Editing a minibinder against a bacterial adenine phosphoribosyltransferase

A tyrosine sits on a loop of a bacterial adenine phosphoribosyltransferase, just past a short helical stretch, offering a broad aromatic ring and a hydroxyl to anything that docks there. This enzyme, which recycles adenine into AMP, is the target for a 66-residue minibinder. Every binding outcome here is a computational prediction, and the structures too are computed rather than measured.

The target sequence: MFEETLKFYQNFPKEGINFVDIMPFMQDKEVFTKLIGEIGRHVTAPTVAAPEARAFLFCAPLLTSDSGVTNVVPFRKKGKLPHSGDDLQSIEIMKEYGPDNLYFRKSDIAAGKAEDGIFKIAIIDDVLATGGTAEGIAKALDALTIDVDGKEYGVKVTEFIFLAELDGLYGRNRLEKIAPVHSIAHIR

The starting binder: MINVNSLLELQYGFADLFREEGEEEYIDFLDVFAEKAKQKLEKRGIKTITKEELKEIAEEVKKELF

Backbone model:
């Protein structure tokens, strides 16, 4: 079902790229409902984090699902997140053109639930290729401490969830050193 | 032939190379190899490469970063 829903575009956005299109998941209400349910069965953390943009479309519906997810933390490109003080954090990640930066707010994490001094977070993205983006996010989060009302909290990545995994790029290998990886669909 | 303008093609090329050669320690660095290879090949004005040429680039990157 899920593998059959994916579409592929050759040479987009550039020559030599086989683009995985996940938009068909949102063109059928029953398929989308099943997809959100499947993601929710894998998520154990109350907070999910996702890089922009396509992953956002699959994180927000978790807030209305039967999952335990109560909070969504967006990771965005420069200049997209309002902030004050030392709230904004940046990370360097490996992207298609080489290194780039993503940004997130500590206050978005602090709005979620903590347990035993730790904010647990699942990372969600649409496609797992080499794992560089998700790894960069996870390492930044695992190293983070957040002060809430004079108390210091840690952050722990508990799992990674992807809609589609490109098995031939072995991104799972590096991510599984950090936390379990769940992929809804596998491509080759 | 591998299109050097496609990081994805370079990534798959290095994945196949390292798997075939039994060099699993480099699998976690496919994005690094692809980025460095692209930079080197663009500087040289090269648009496509063979598998043998990819192996040569892999050895250059290994020497520089590992």
């Amino acid at each position: 079902m899920f593998e059959e829903t994916l579409k592929f575009y050759q040479n987009f956005p550039k020559e030599g790229i086989n683009f995985v299109d996940i938009m068909p998941f949102m063109q059928d209400k029953e398929v989308f409902t099943k997809l959100i349910g499947e993601i929710g069965r894998h998520v154990t953390a109350p907070t999910v984090a996702a890089p922009e943009a396509r992953a956002f479309l699959f994180c927000a519906p978790l807030l209305t699902s039967d999952s335990g997810v109560t909070n969504v933390v967006p990771f965005r490109k420069k200049g997209k997140l309002p902030h004050s003080g030392d709230d904004l954090q940046s990370i360097e990640i490996m992207k298609e053109y080489g290194p780039d930066n993503l940004y997130f707010r500590k206050s978005d994490i602090a709005a979620g639930k903590a347990e035993d001094g730790i904010f647990k977070i699942a990372i969600i993205d649409d496609v797992l290729a080499t794992g560089g983006t998700a790894e960069g996010i996870a390492k930044a989060l695992d190293a983070l401490t957040i002060d809430v009302d004079g108390k210091e909290y840690g952050v722990k990545v508990t799992e990674f969830i992807f809609l589609a995994e490109l098995d031939g790029l072995y991104g799972r290998n590096r991510l599984e050193k950090i936390a379990p990886v769940h992929s809804i669909a596998h491509i080759r | 032939m591998i299109n050097v303008n496609s990081l994805l093609e370079l990534q798959y090329g290095f994945a196949d190379l390292f798997r075939e050669e039994g060099e699993e320690e480099y699998i976690d660095f496919l994005d690094v190899f692809a980025e460095k290879a692209k930079q080197k090949l663009e500087k040289r004005g090269i648009k496509t490469i063979t598998k043998e040429e990819l192996k040569e680039i892999a050895e250059e990157v290994k020497k520089e970063l590992f």

That tyrosine is the target's Tyr170. In the starting model, the binder's Ala15 and Arg19, on its first helix, and Ile27, on its second, gather around it. Next door, the target's Leu169 meets the binder's Tyr12 and Leu30. The binder's Asp28 and Asp31 pair with the target's Lys177 and Arg174, respectively, while residues near the binder's N-terminus reach the target loop holding Gly16 and Ile17. Each mutant is made from the best design so far, called the parent, and is compared with it.

Mutant 1. With lysine in place of Arg19, the binder may well bind the target more avidly, according to the prediction. The arginine, on the first helix, makes a hydrogen bond to the target's Tyr170, whereas the lysine simply rests against that residue. Lysine keeps the positive charge and has a slim, flexible run of carbons that can lie along a ring. The inference is that a comfortable fit against Tyr170 counts for more here than that particular hydrogen bond. Lys19 is carried forward.

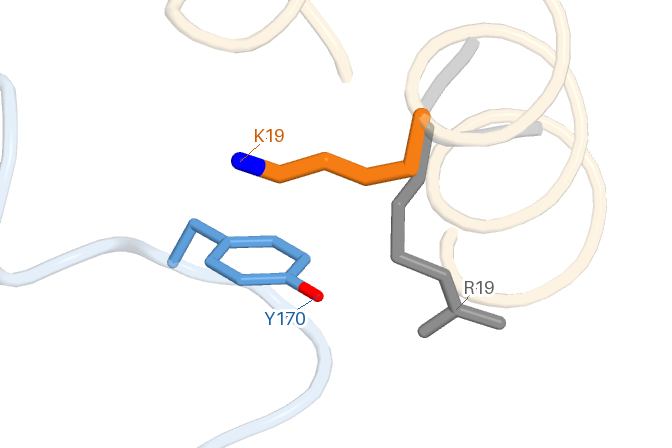
Lysine in place of Arg19 beside the target's Tyr170, with the old side chain in gray, the new one in orange and target residues in blue. Only one of the repeated predictions is pictured each time, with dashes for its possible hydrogen bonds; the text goes by what most predictions agree on, which may be fewer bonds.

Mutant 2. Next comes phenylalanine in place of Leu30, and this mutant is predicted to bind far more weakly than the parent. Leu30, on the second helix, sits against the target's Leu169, one branched hydrocarbon against another. With phenylalanine, the model cannot place the binder reliably, so there are no new contacts to read. Both side chains are hydrophobic, which suggests a problem of shape: a rigid, larger ring may not fit where the leucine does. Leu30 stays.

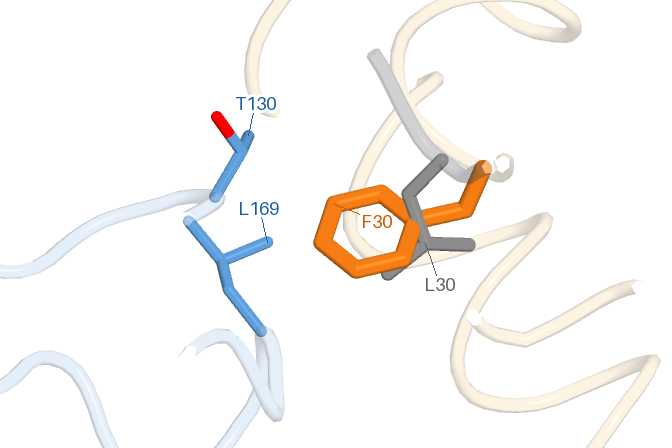
Phenylalanine in place of Leu30, shown with the target's Thr130 and Leu169.

Mutant 3. Two edits, alanine in place of Gly13 and leucine in place of Ile27, give better predicted binding than the parent. Position 13 makes no lasting contact with the target in either form, and position 27 touches the target's Tyr170 in both, so the contacts do not explain the gain. Alanine favors a helix much more than glycine does, and leucine somewhat more than isoleucine, so steadier helices are one possibility. Neither edit can be credited separately, and both pass into the new parent.

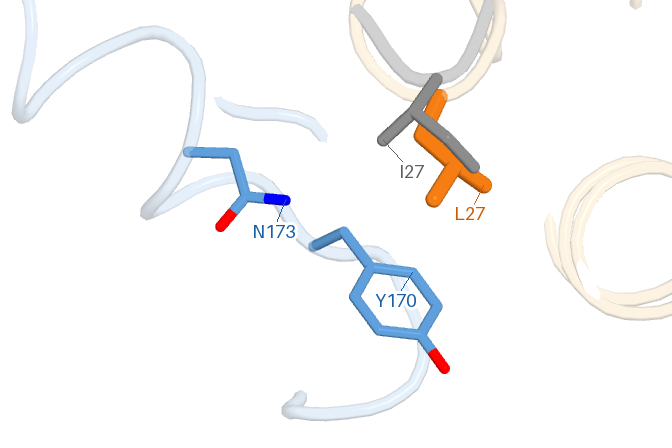
Leucine in place of Ile27, shown with the target's Tyr170 and Asn173.

Mutant 4. Against the target, the form with glutamate in place of Ser6 and methionine in place of Leu8 is computed to perform far worse than the parent. In the current parent, Ser6 lies in a loop with no persistent hold on the target, and Leu8, on the first helix, only grazes the target's Ile17, Leu166 and Leu169. The mutant has no trustworthy docked position. A new negative charge near the target's Glu15 could be unwelcome, but this pair alone cannot show which edit is responsible. Neither is kept.

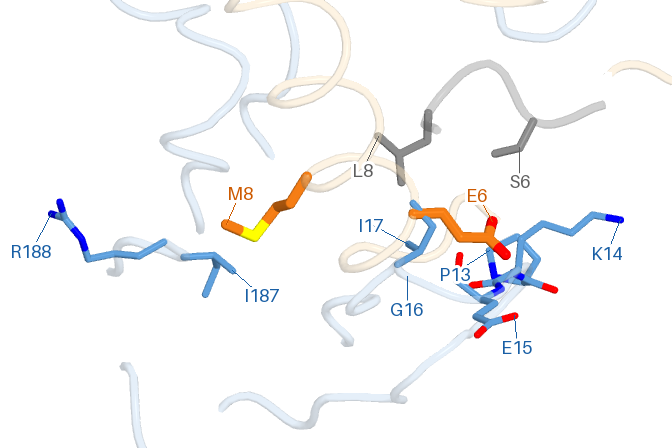
Glutamate in place of Ser6 and methionine in place of Leu8, laid onto the parent's pose near the target's Glu15, Gly16 and Ile17.

Mutant 5. As a result of methionine in place of Leu8 and tyrosine in place of Glu35, predicted affinity increases. Met8 settles against the target's Ile17, which the leucine only brushed. On the second helix, Tyr35 keeps the glutamate's contact with the target's Met94 and extends it to Gly98 and Pro99, a largely nonpolar patch that should suit a flat ring. Either edit or both may supply the gain, and both are carried forward. Since Met8 is acceptable here, suspicion for mutant 4 shifts toward Glu6.

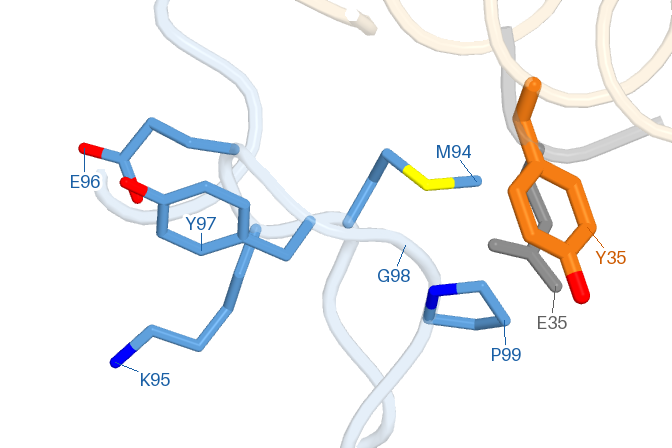
Tyrosine in place of Glu35, shown with the target's stretch from Met94 to Pro99.

Mutant 6. With arginine in place of Tyr12, the target is expected to be engaged far less well than by the parent. The tyrosine, on the first helix, covers the target's Gly168 and Leu169. Arginine keeps Leu169 but lets go of Gly168, and the binder's Met8 also loses Ile17. Glycine has no side chain, so it leaves bare backbone for a ring to lie on. Arginine probably covers that surface poorly while bringing a charge to a nonpolar spot. The edit is dropped.

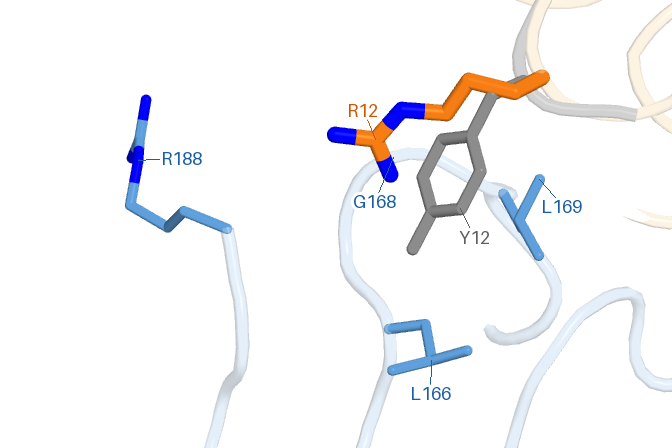
Arginine in place of Tyr12, shown with the target's Leu166, Gly168, Leu169 and Arg188.

Mutant 7. Given valine in place of Tyr12, the binder is predicted to bind less avidly, though the loss is smaller than with arginine. Valine also touches the target's Leu169 and misses Gly168. Taken together, the two mutants suggest that a small hydrophobic group does part of the job and avoids the cost of a charge, but lacks the reach of the ring. The parent keeps Tyr12.

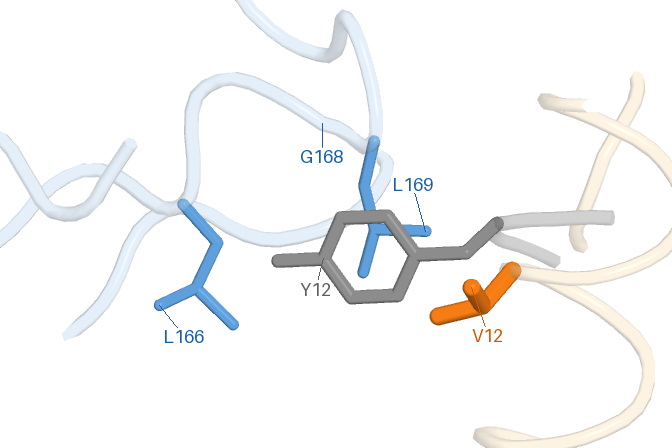
Valine in place of Tyr12, shown with the target's Leu166, Gly168 and Leu169.

Mutant 8. When methionine in place of Leu27 is assessed, modelled binding is much weaker than the parent's. Methionine still touches the target's Tyr170, but the binder's Lys19 no longer does. Positions 19 and 27 approach the same ring from different helices, so a longer, unbranched side chain at one may disturb the other. The branched isoleucine and leucine both leave room for Lys19, which suggests that hydrophobicity alone is not enough. Leu27 is retained.

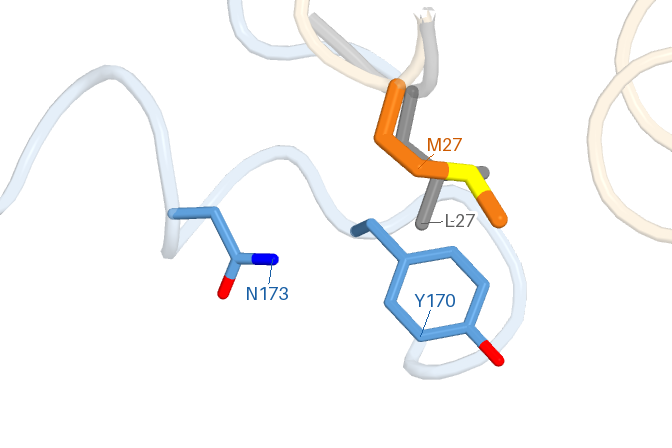
Methionine in place of Leu27, shown with the target's Tyr170 and Asn173.

Mutant 9. Methionine in place of Leu27, combined with tyrosine in place of Leu30, comes out far worse than the parent in the prediction. The two leucines normally meet the target's Tyr170 and Leu169, respectively, and without them no dependable complex emerges. Met27 is already costly by itself, so the effect of Tyr30 cannot be separated out. The result is at least consistent with mutant 2, where a ring at position 30 also leaves the docking uncertain. Both edits are discarded.

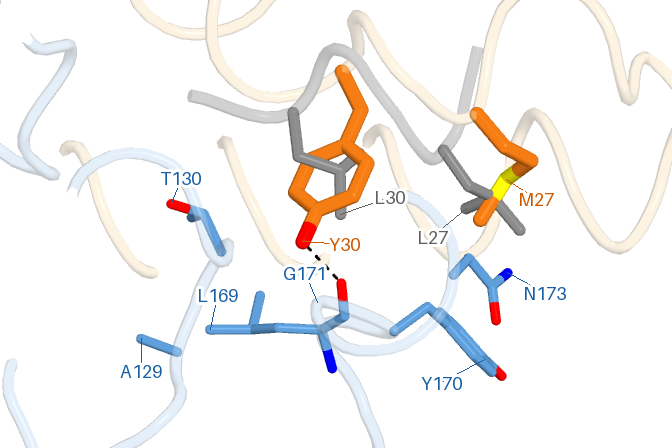
Tyrosine in place of Leu30 and methionine in place of Leu27, shown with target residues including Thr130, Leu169 and Tyr170.

Mutant 10. The form with serine in place of Met8 and tyrosine in place of Asp31 is predicted to perform far below the parent. Asp31, on the second helix, forms a salt bridge with the target's Arg174 and touches Met94 and Thr130. The mutant docks differently: Tyr31 now lies against the target's Lys14 and Ile17 and hydrogen bonds to the backbone of Glu15, while Ser8 gives up Ile17 and only skims Gly16. Removing a charge pair and a hydrophobic contact together plausibly unseats the original arrangement, and the new contacts do not make up for it. The parent is unchanged.

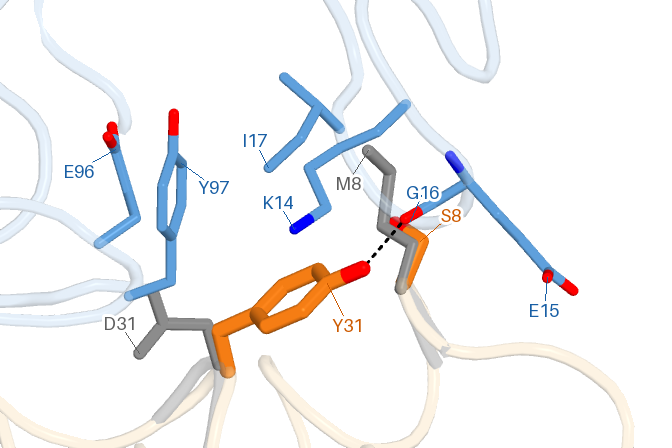
Tyrosine in place of Asp31 and serine in place of Met8, with the parent laid onto the new pose near the target's Lys14, Glu15, Gly16 and Ile17.

Mutant 11. With phenylalanine in place of Leu27 and phenylalanine in place of Asp31, computed affinity falls sharply. The model finds no convincing way to seat this binder. One ring may crowd the target's Tyr170, and the other cannot form the aspartate's salt bridge with the target's Arg174. Either could be enough to cause the loss, and neither edit goes forward.

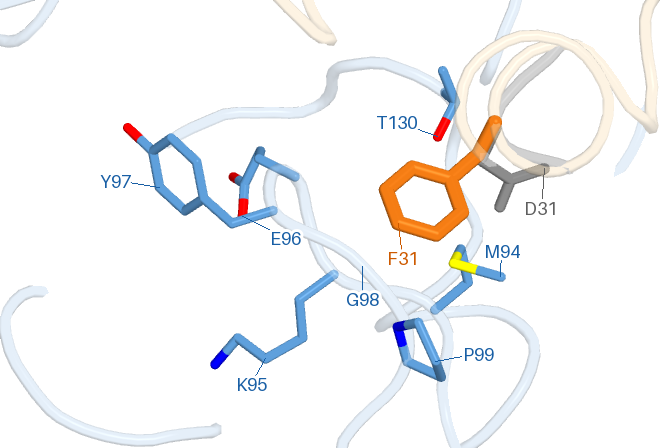
Phenylalanine in place of Asp31, laid onto the parent's pose near the target's Met94, Pro99 and Thr130.

Mutant 12. With aspartate in place of Leu27, the binder is predicted to engage the target much more poorly than the parent does. Leucine offers a hydrocarbon surface to the target's Tyr170, while the aspartate mutant yields no reliable placement. A short, charged side chain probably supplies too little of that surface and is costly to pull out of water. Leu27 stays.

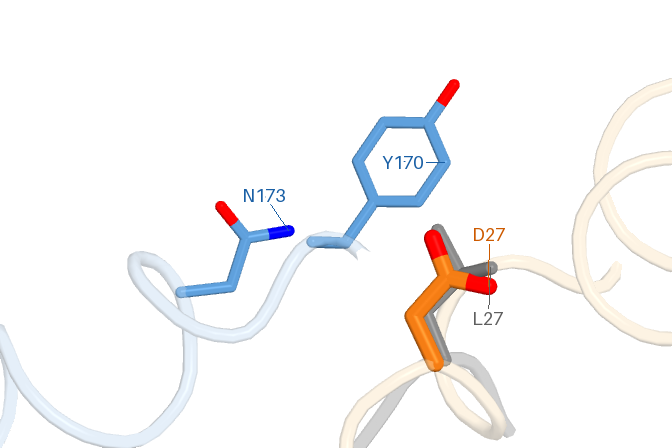
Aspartate in place of Leu27, laid onto the parent's pose beside the target's Tyr170 and Asn173.

Mutant 13. With alanine in place of Gln11 and proline in place of Asp28, the binder is expected to bind far less avidly. Gln11, on the first helix, leans on the target's Thr130, but alanine makes only glancing contact with Thr130 and Leu169. Pro28 preserves the backbone hydrogen bond to the target's Arg174, yet loses the packing against that residue and the salt bridge with Lys177. The binder's Met8 also comes away from Ile17. Proline may strain the second helix too, though the blame cannot be divided between the edits. Both are dropped.

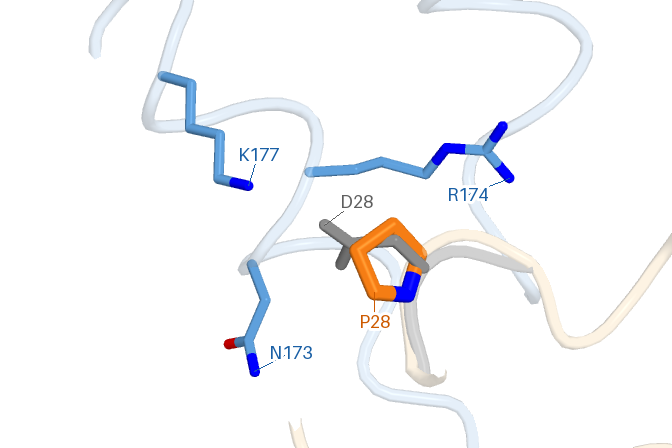
Proline in place of Asp28, shown with the target's Asn173, Arg174 and Lys177.

Mutant 14. The next test is lysine in place of Glu25 together with isoleucine in place of Phe33, and the mutant is expected to bind more strongly than the parent. Both positions are on the second helix, and neither holds on to the target before or after. The binder's Leu7 even loses a contact with the target's Tyr97, so the contacts offer no explanation for the gain. A change in the binder's own packing or charge balance is possible. The two edits are carried forward together.

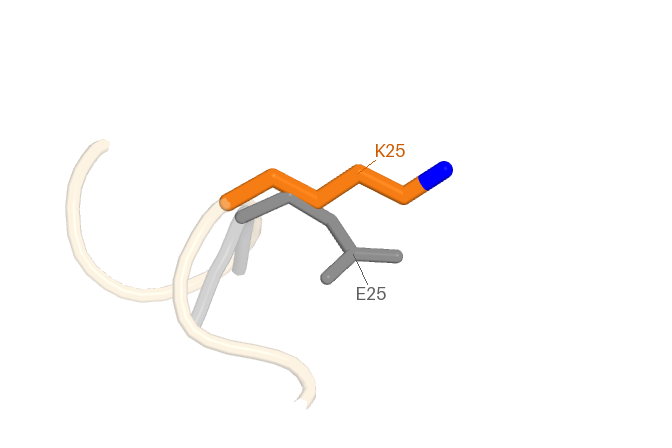
Lysine in place of Glu25, with no target residue close enough to be drawn.

Mutant 15. Aspartate in place of Glu23 and arginine in place of Lys36 leave predicted binding about equal to the parent's. Position 23 is in a loop and position 36 on the second helix, and neither makes a consistent contact with the target in either form. Each edit conserves charge, so little change is a reasonable result. The parent is kept.

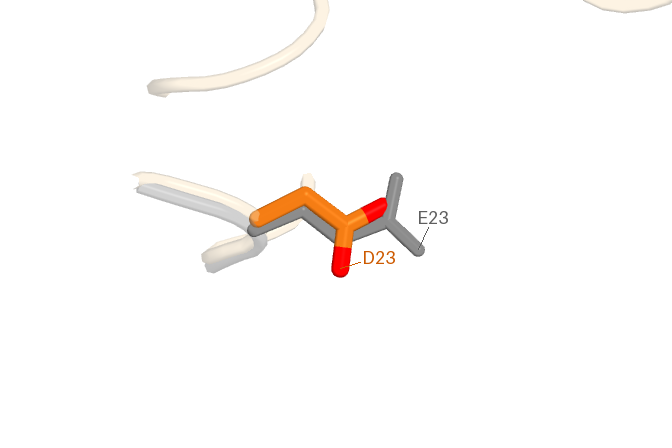
Aspartate in place of Glu23, with no target residue near enough to be drawn.

The best design overall is mutant 14, which is predicted to bind far better than the starting binder and has a confidently modelled interface. It differs from the start by Met8, Ala13, Lys19, Lys25, Leu27, Ile33 and Tyr35.

Its sequence: MINVNSLMELQYAFADLFKEEGEEKYLDFLDVIAYKAKQKLEKRGIKTITKEELKEIAEEVKKELF

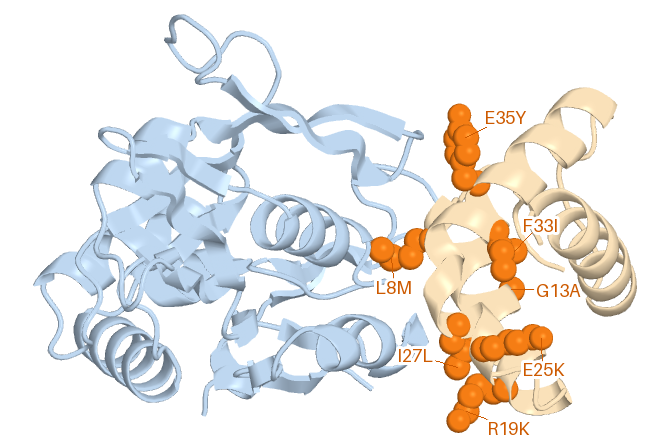
The whole final complex, with the target in pale blue, the binder in pale orange and the side chains that differ from the start as orange spheres.

For this target, the predictions favor a closely fitted nonpolar center at Gly168, Leu169 and Tyr170. On the binder, that means a tyrosine ring at 12 to span the glycine and leucine, leucine at 30 against Leu169, and a compact, branched hydrophobic side chain at 27 against Tyr170, with Ala15 and Lys19 alongside it. Around that center, the favored designs keep aspartates at 28 and 31 to pair with the target's Lys177 and Arg174, and Gln11 against Thr130. At the edges, they use methionine at 8 for the target's Ile17 and tyrosine at 35 for Met94, Gly98 and Pro99. The evidence for these outer positions comes from paired edits, so their individual worth is less certain.

The predictions disfavor arginine or valine at binder position 12, methionine or aspartate at 27, and phenylalanine at 30. With less certainty, they also argue against other added rings at 27, 30 or 31, proline at 28, shrinking the side chains at 8 or 11, and glutamate at 6. Positions away from the interface can still shift predicted binding, but at the center, size and shape appear to matter as much as being hydrophobic.